Student: How does a nanobody grip a site where nonpolar side chains mingle with acidic and polar groups? That is the problem on this HPP family protein from Shewanella.

The target sequence is: MPDHTIQIHEIMTPDPICLHKDATVHDAHALMKQVKHLPIIDDDGRLVGVLSHKKIVSTVIHLLNSYGPGVLQRKEKFIHVHEVMESPITRNPYDPASEVIEYFLQNRLSCMPVVDDDMQVKGIVSASDFLTLCHELMLHITPKVDP

The starting nanobody is: QVQLVESGGGSVQAGGSLRLSCAASGNVSSLNVMGWFRQAPGKEREGVAALNLDTGKTYYADSVKGRFTVSLDNAKNTVYLQMNSLKPEDTALYYCAARPKYIIAPALNPKAYLYWGQGTQVTVSA

Predicted complex (target, then binder):
Amino acid sequence: MPDHTIQIHEIMTPDPICLHKDATVHDAHALMKQVKHLPIIDDDGRLVGVLSHKKIVSTVIHLLNSYGPGVLQRKEKFIHVHEVMESPITRNPYDPASEVIEYFLQNRLSCMPVVDDDMQVKGIVSASDFLTLCHELMLHITPKVDP
Amino acid sequence: QVQLVESGGGSVQAGGSLRLSCAASGNVSSLNVMGWFRQAPGKEREGVAALNLDTGKTYYADSVKGRFTVSLDNAKNTVYLQMNSLKPEDTALYYCAARPKYIIAPALNPKAYLYWGQGTQVTVSA
Repeated sequence: MPDHTIQIHEIMTPDPICLHKDATVHDAHALMKQVKHLPIIDDDGRLVGVLSHKKIVSTVIHLLNSYGPGVLQRKEKFIHVHEVMESPITRNPYDPASEVIEYFLQNRLSCMPVVDDDMQVKGIVSASDFLTLCHELMLHITPKVDP
Repeated sequence: QVQLVESGGGSVQAGGSLRLSCAASGNVSSLNVMGWFRQAPGKEREGVAALNLDTGKTYYADSVKGRFTVSLDNAKNTVYLQMNSLKPEDTALYYCAARPKYIIAPALNPKAYLYWGQGTQVTVSA
């Protein structure tokens, strides 16, 4: 066994791009060209939600069904992210990665914000971070070659 | 809406200096950070320097610390980049960019910037 377990801070994306809770759906949609998940924070920097690309898409579909395509972009500018954000399921930076992997496998989550005891965002962990970890581990596992 | 217009680019020999300007117009009160980014041919856009419009705090890439200075003229809504001791490696297209108050991210992360100028070329000859 190695001297330590792999902890979430070792694989997470540190210092992620976050949105203030009073940002609009339009603002979030523009940023989703660059990022897949957005932690949502309040005035004190505390995590209050998370917003995924999937949630933005479902919101857009709802607006289309309610108002039609002609007014969609305007309606996105009047809806704040705190109105559509999801409640976060969070992790501590020192949580074992194995426990977090198990949680992802058993649940329909795309990411988990990583926060300290004051709910300040330190990072974000996603399925792609685990694919990267898996790739690194597989490079250190050499199949036995039978003679 | 925010518009950014860069100026001051040009050609200079190694060791020389240039001063870039970026004038912001439109809803400038919605911004909290303005920054300078650069892109050399075949490379990704990278952060150079940034300034928090409310606190005056400055941020620099390690490659330019001590040589470049970012500053603000509040009266003109203009951010400057003073580039001293220029090297051939500083040759790039330089962009001004701005970030709204509702985005929280590292100051030199280009993915957090929504408003961009057209760029101004800086060429440093050996």

Tutor: It has to bury nonpolar surface without leaving polar groups short of partners. All structures and binding effects here are a prediction model's presumably reasonable guesses, not measurements. Numbering runs sequentially along each chain, with no antibody scheme.

Student: Each step starts from the working design, the best so far. What does I103M, in the binder's CDR3 loop, do?

Tutor: It ranks far worse. Binder I103 rests against L31 in a target helix, and with methionine no reliable binding arrangement emerges. Both are nonpolar, so shape or flexibility probably matters.

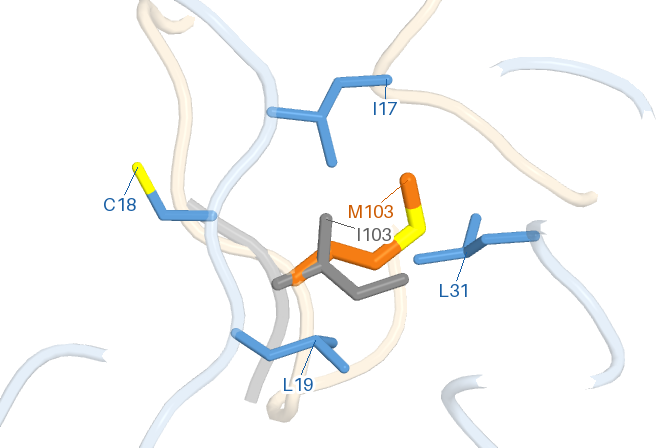
I103M is shown with the old side chain gray, the new one orange and target I17, C18, L19 and L31 blue. These views use one predicted model apiece and draw its polar contacts as dashes; the text counts only contacts that most of the models share.

Student: What about Y102W, I103S and A105T, all in CDR3?

Tutor: Together they underperform badly in silico. Binder Y102 lies against target L19, A23 and D27, hydrogen-bonding to D27 and, backbone to backbone, to H20. Binder A105 touches target I17. The variant's placement is uncertain, and no single replacement can be blamed.

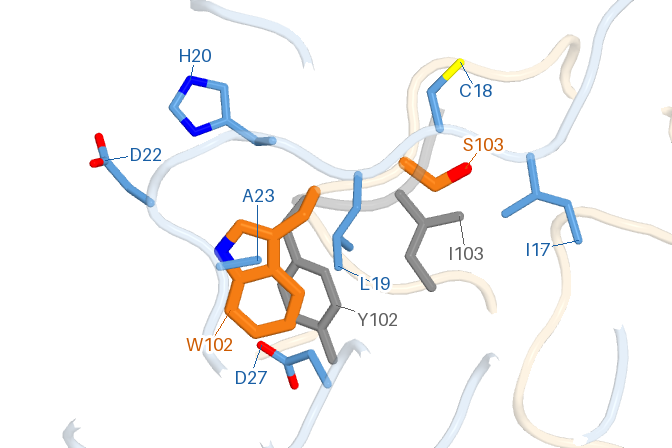
Y102W and I103S appear with target residues including L19, H20, A23 and D27.

Student: And N109W with L114R, further along that loop?

Tutor: This is a much poorer predicted binder, with no dependable docking. Originally, binder N109 only grazes target I17, while L114 meets target L31. Either added bulk or a charge beside that leucine could be responsible.

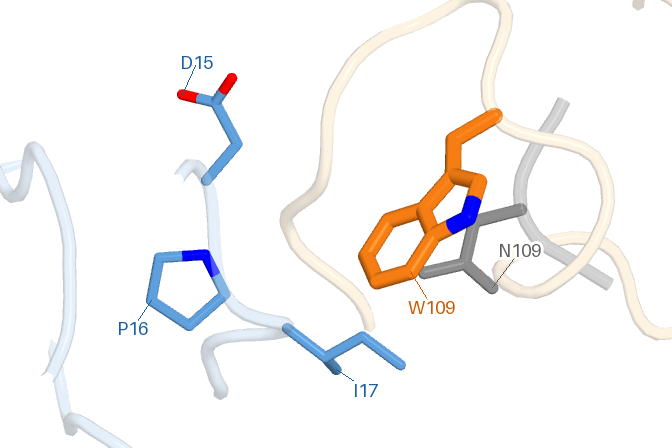
N109W is drawn with target D15, P16 and I17.

Student: How does A112Y fare?

Tutor: It is predicted to destabilize the complex greatly. The binder's alanine sets its methyl group against target I17. Tyrosine leaves no clear binding mode, plausibly because its ring lacks room.

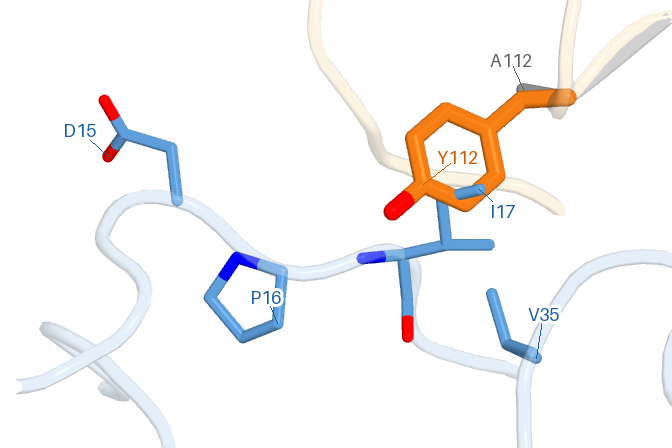
A112Y is laid onto the earlier design's pose, beside target D15, P16, I17 and V35.

Student: What happens with Y102R and L114N?

Tutor: The predicted effect is strongly negative, and the binder's position becomes uncertain. The ring beside target L19 and A23 gives way to a charged group, and the leucine on target L31 to an amide. Both may suit those nonpolar partners poorly.

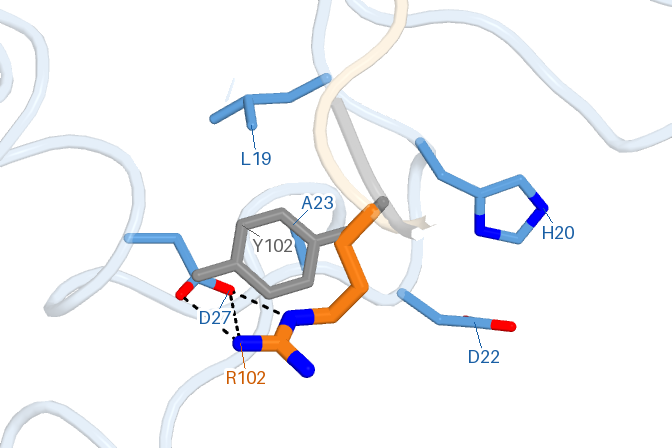
Y102R appears with target L19, H20, D22, A23 and D27.

Student: And I103F with L114I?

Tutor: That step ranks worse. Binder F103 keeps target L31 and adds L19 and D27, while Y102 gains target D22. However, I114 loses target L31 and only brushes A30. That loss may outweigh the gains, though the replacements are not separated.

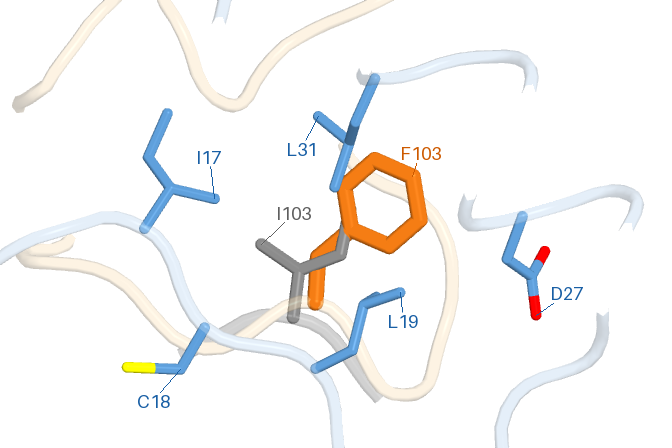
I103F is shown with target residues including L19, D27 and L31.

Student: What do Y102F, I104L and A105G do?

Tutor: They rank far worse, with no convincing complex. Binder I104 normally pairs its backbone with target C18 and nestles against H20 and the strand residue I41. Altered branching, the lost tyrosine hydroxyl or glycine's flexibility could each disturb this stretch.

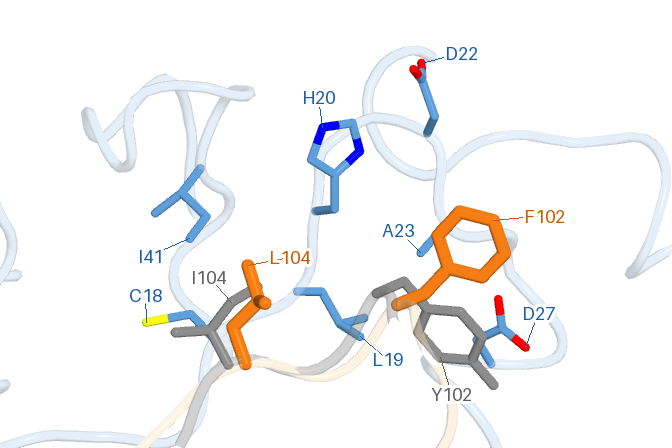
Y102F and I104L appear with target residues including C18, H20, D27 and I41.

Student: How about K111M?

Tutor: It ranks about the same and is not kept. Methionine leans on target Q34 just as lysine does, suggesting that this contact needs no positive charge.

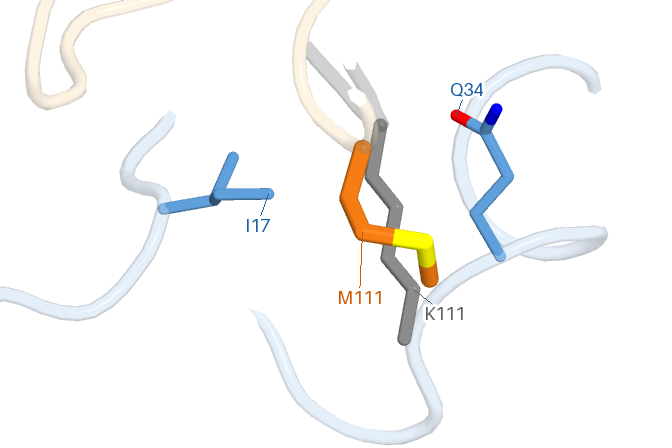
K111M is drawn with target I17 and Q34.

Student: And K111T, A112Y and L114I together?

Tutor: The variant underperforms heavily in silico. The original residues touch target Q34, I17 and L31 respectively, but the new ones cannot be placed reliably. A112Y is very damaging alone, so it could be enough to explain this.

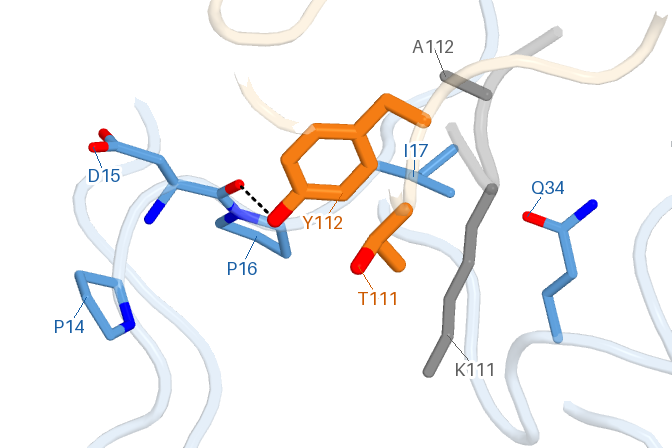
A112Y and K111T appear with target P14, D15, P16, I17 and Q34.

Student: What comes of Y102F with I103V?

Tutor: This is a better predicted binder and becomes the working design. Binder F102 loses the hydrogen bond to target D27, keeps the backbone bond to H20, and rests on H20 and A23. V103 still meets target L31, and L114 gains target A30. The hydroxyl seems dispensable, but neither replacement can take sole credit.

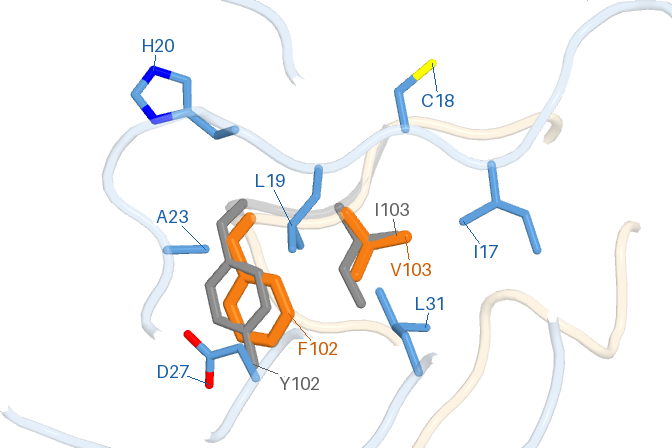
Y102F and I103V are shown with target residues including H20, A23, D27 and L31.

Student: What about N32D in CDR1 and K57T in CDR2, with V103I?

Tutor: They outperform the working design in silico, and all three carry forward. Binder positions 32 and 57 make no consistent target contact before or after, and the restored isoleucine touches target L31 as valine does. The contacts do not explain the gain.

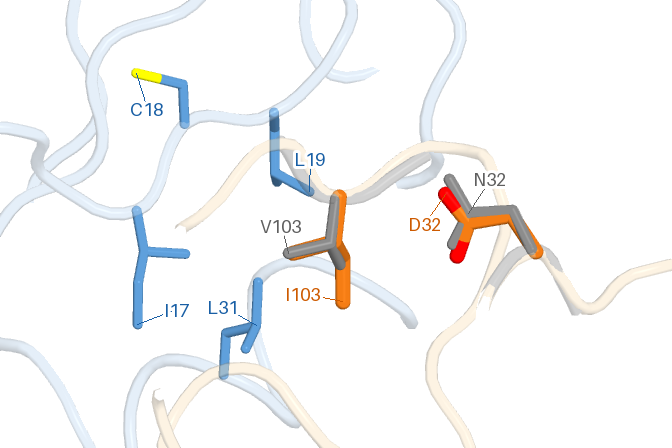
V103I and N32D appear with target I17, C18, L19 and L31.

Student: How does A112I do?

Tutor: It ranks far worse. Alanine's contact with target I17 gives way to an uncertain complex. With tyrosine also disfavored, a size limit seems likely.

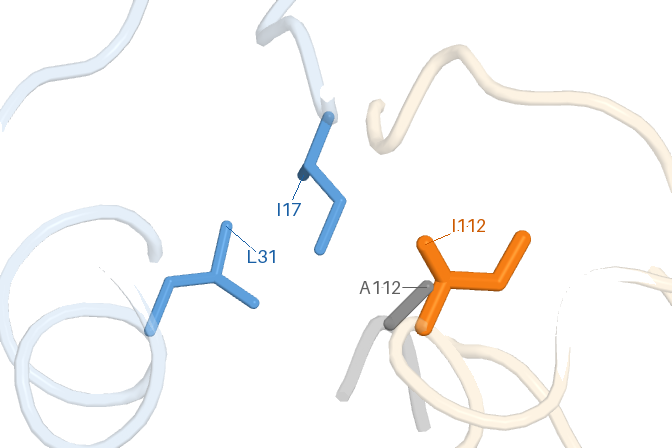
A112I is drawn with target I17 and L31.

Student: And N109V with L114D?

Tutor: The pair is predicted to destabilize the complex severely, leaving no trustworthy arrangement. In the working design, N109 touches target I17 and L114 covers target A30 and L31. Burying a carboxylate there would probably be costly, although valine may contribute too.

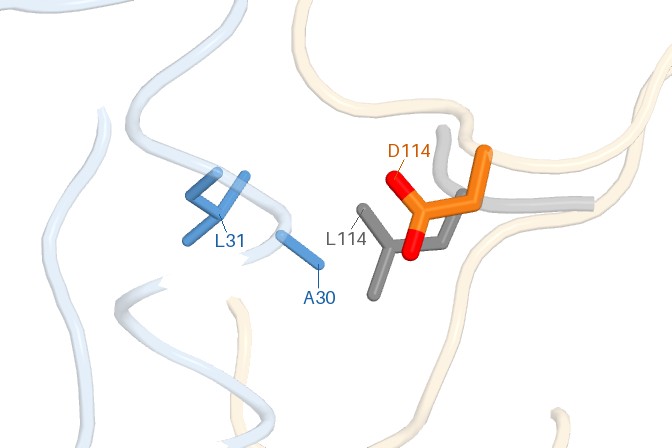
L114D is shown with target A30 and L31.

Student: What do I103F, P106K and K111Q bring?

Tutor: The predicted effect is roughly neutral, so none is kept. Binder F103 again adds target L19 and D27, and F102 reaches target D22. K106 keeps proline's contact with target D15 and adds a salt bridge, while position 111 skims target I17, L31 and Q34 either way. The extra contacts bring no net benefit, perhaps because losing proline's rigidity offsets them.

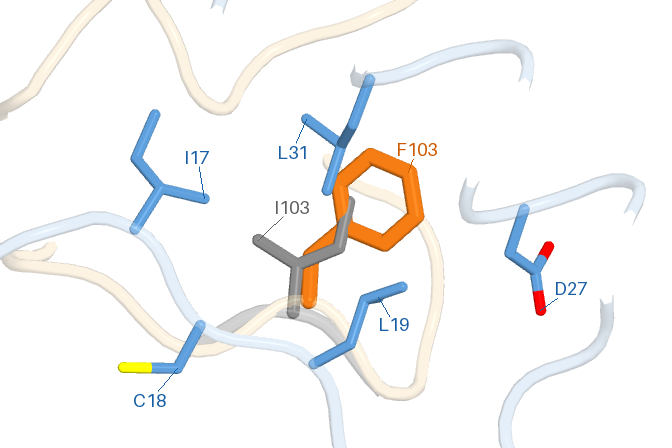
I103F appears with target I17, C18, L19, D27 and L31.

Student: How about I104F and A112M?

Tutor: They make a far poorer predicted binder, with no settled placement. Binder I104 fits among target C18, L19, H20 and I41, and A112 against target I17. Both replacements add bulk, so crowding at either spot is plausible.

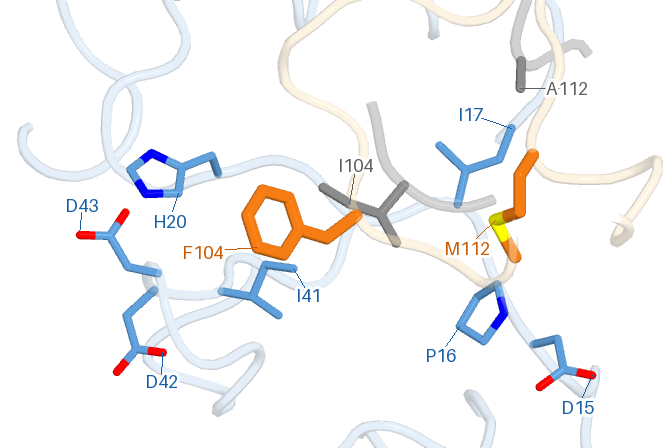
I104F and A112M are drawn with target residues including I17, H20 and I41.

Student: What does F102L do?

Tutor: It is predicted to stabilize the complex and joins the working design. Leucine keeps the backbone bond to target H20 and the contacts with H20 and A23. An aromatic ring appears unnecessary. Leucine may fit more comfortably, though the unchanged contacts cannot show why.

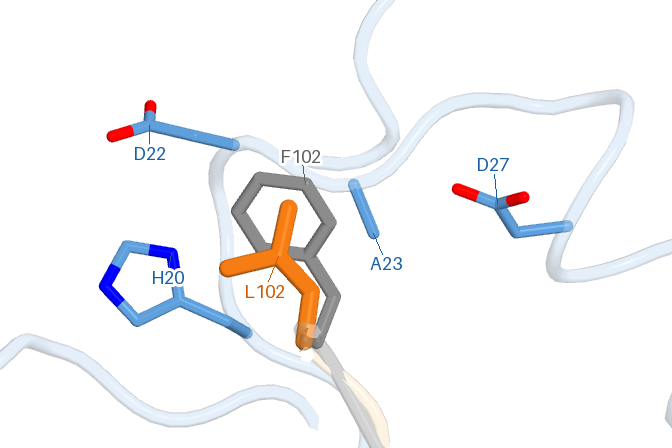
F102L appears with target H20, D22, A23 and D27.

Student: And L102S with L114F?

Tutor: That step underperforms in silico. Serine keeps the backbone bond and touches target A23, but trades side-chain contact with H20 for a hydrogen bond to D27. Binder F114 adds target D27 to A30 and L31. The new bond may not repay the lost nonpolar contact, or the ring may fit awkwardly.

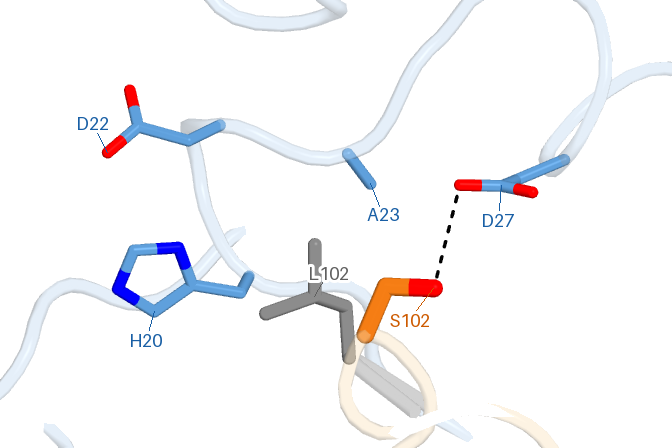
L102S is shown with target H20, D22, A23 and D27.

Student: What about L102A with L114G?

Tutor: It ranks far worse. Alanine retains the backbone bond, but its side chain meets only target A23. Glycine loses target A30 and L31, and binder K111 slips away from target Q34. Trimming both leucines probably removes too much nonpolar surface.

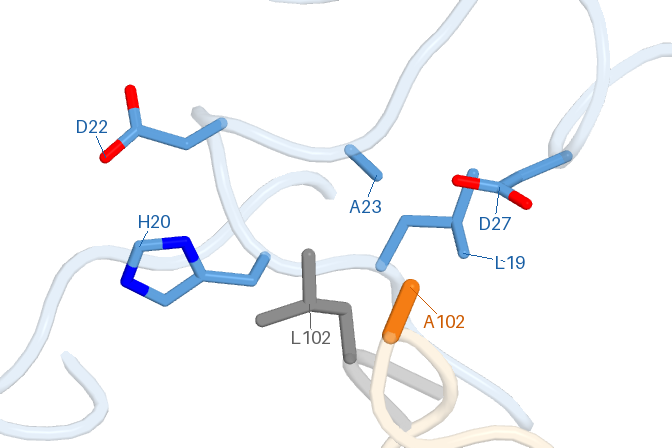
L102A is drawn with target L19, H20, D22, A23 and D27.

Student: Which design is best overall?

Tutor: The one carrying N32D, K57T and Y102L, which ranks far better than the start and has a confidently predicted interface.

Its sequence is: QVQLVESGGGSVQAGGSLRLSCAASGNVSSLDVMGWFRQAPGKEREGVAALNLDTGTTYYADSVKGRFTVSLDNAKNTVYLQMNSLKPEDTALYYCAARPKLIIAPALNPKAYLYWGQGTQVTVSA

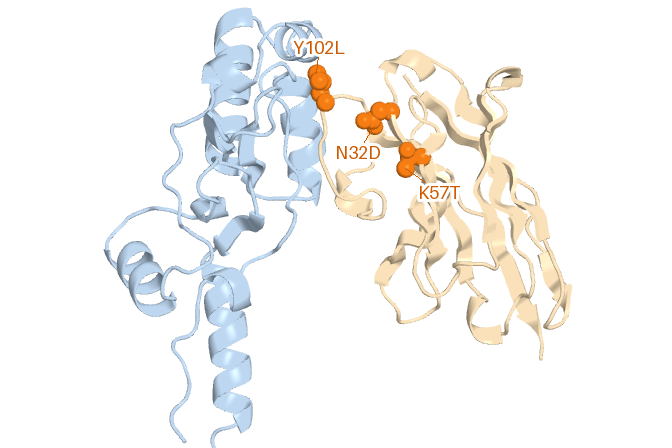
The whole final complex shows the target in pale blue and the binder in pale orange, with side chains that differ from the start as orange spheres.

Student: So what does this target want from a binder?

Tutor: The predictions favor a CDR3 that pairs its backbone with a target loop, from binder position 102 to H20 and from 104 to C18, surrounded by modest nonpolar side chains. They favor leucine at 102 against target H20 and A23, isoleucine or possibly valine at 103 against target L31, and leucine at 114 across target A30 and L31. Binder I104 and A105 seem worth keeping, though they change only in combinations. Position 112, against target I17, does best as alanine, while 111 and perhaps 106 are more forgiving.

The predictions argue against bulk at 112 and methionine at 103 and, less directly, against charged or polar residues or glycine at 114. Extra polar bonds to target D15 or D27 bring no predicted gain in the combinations that add them.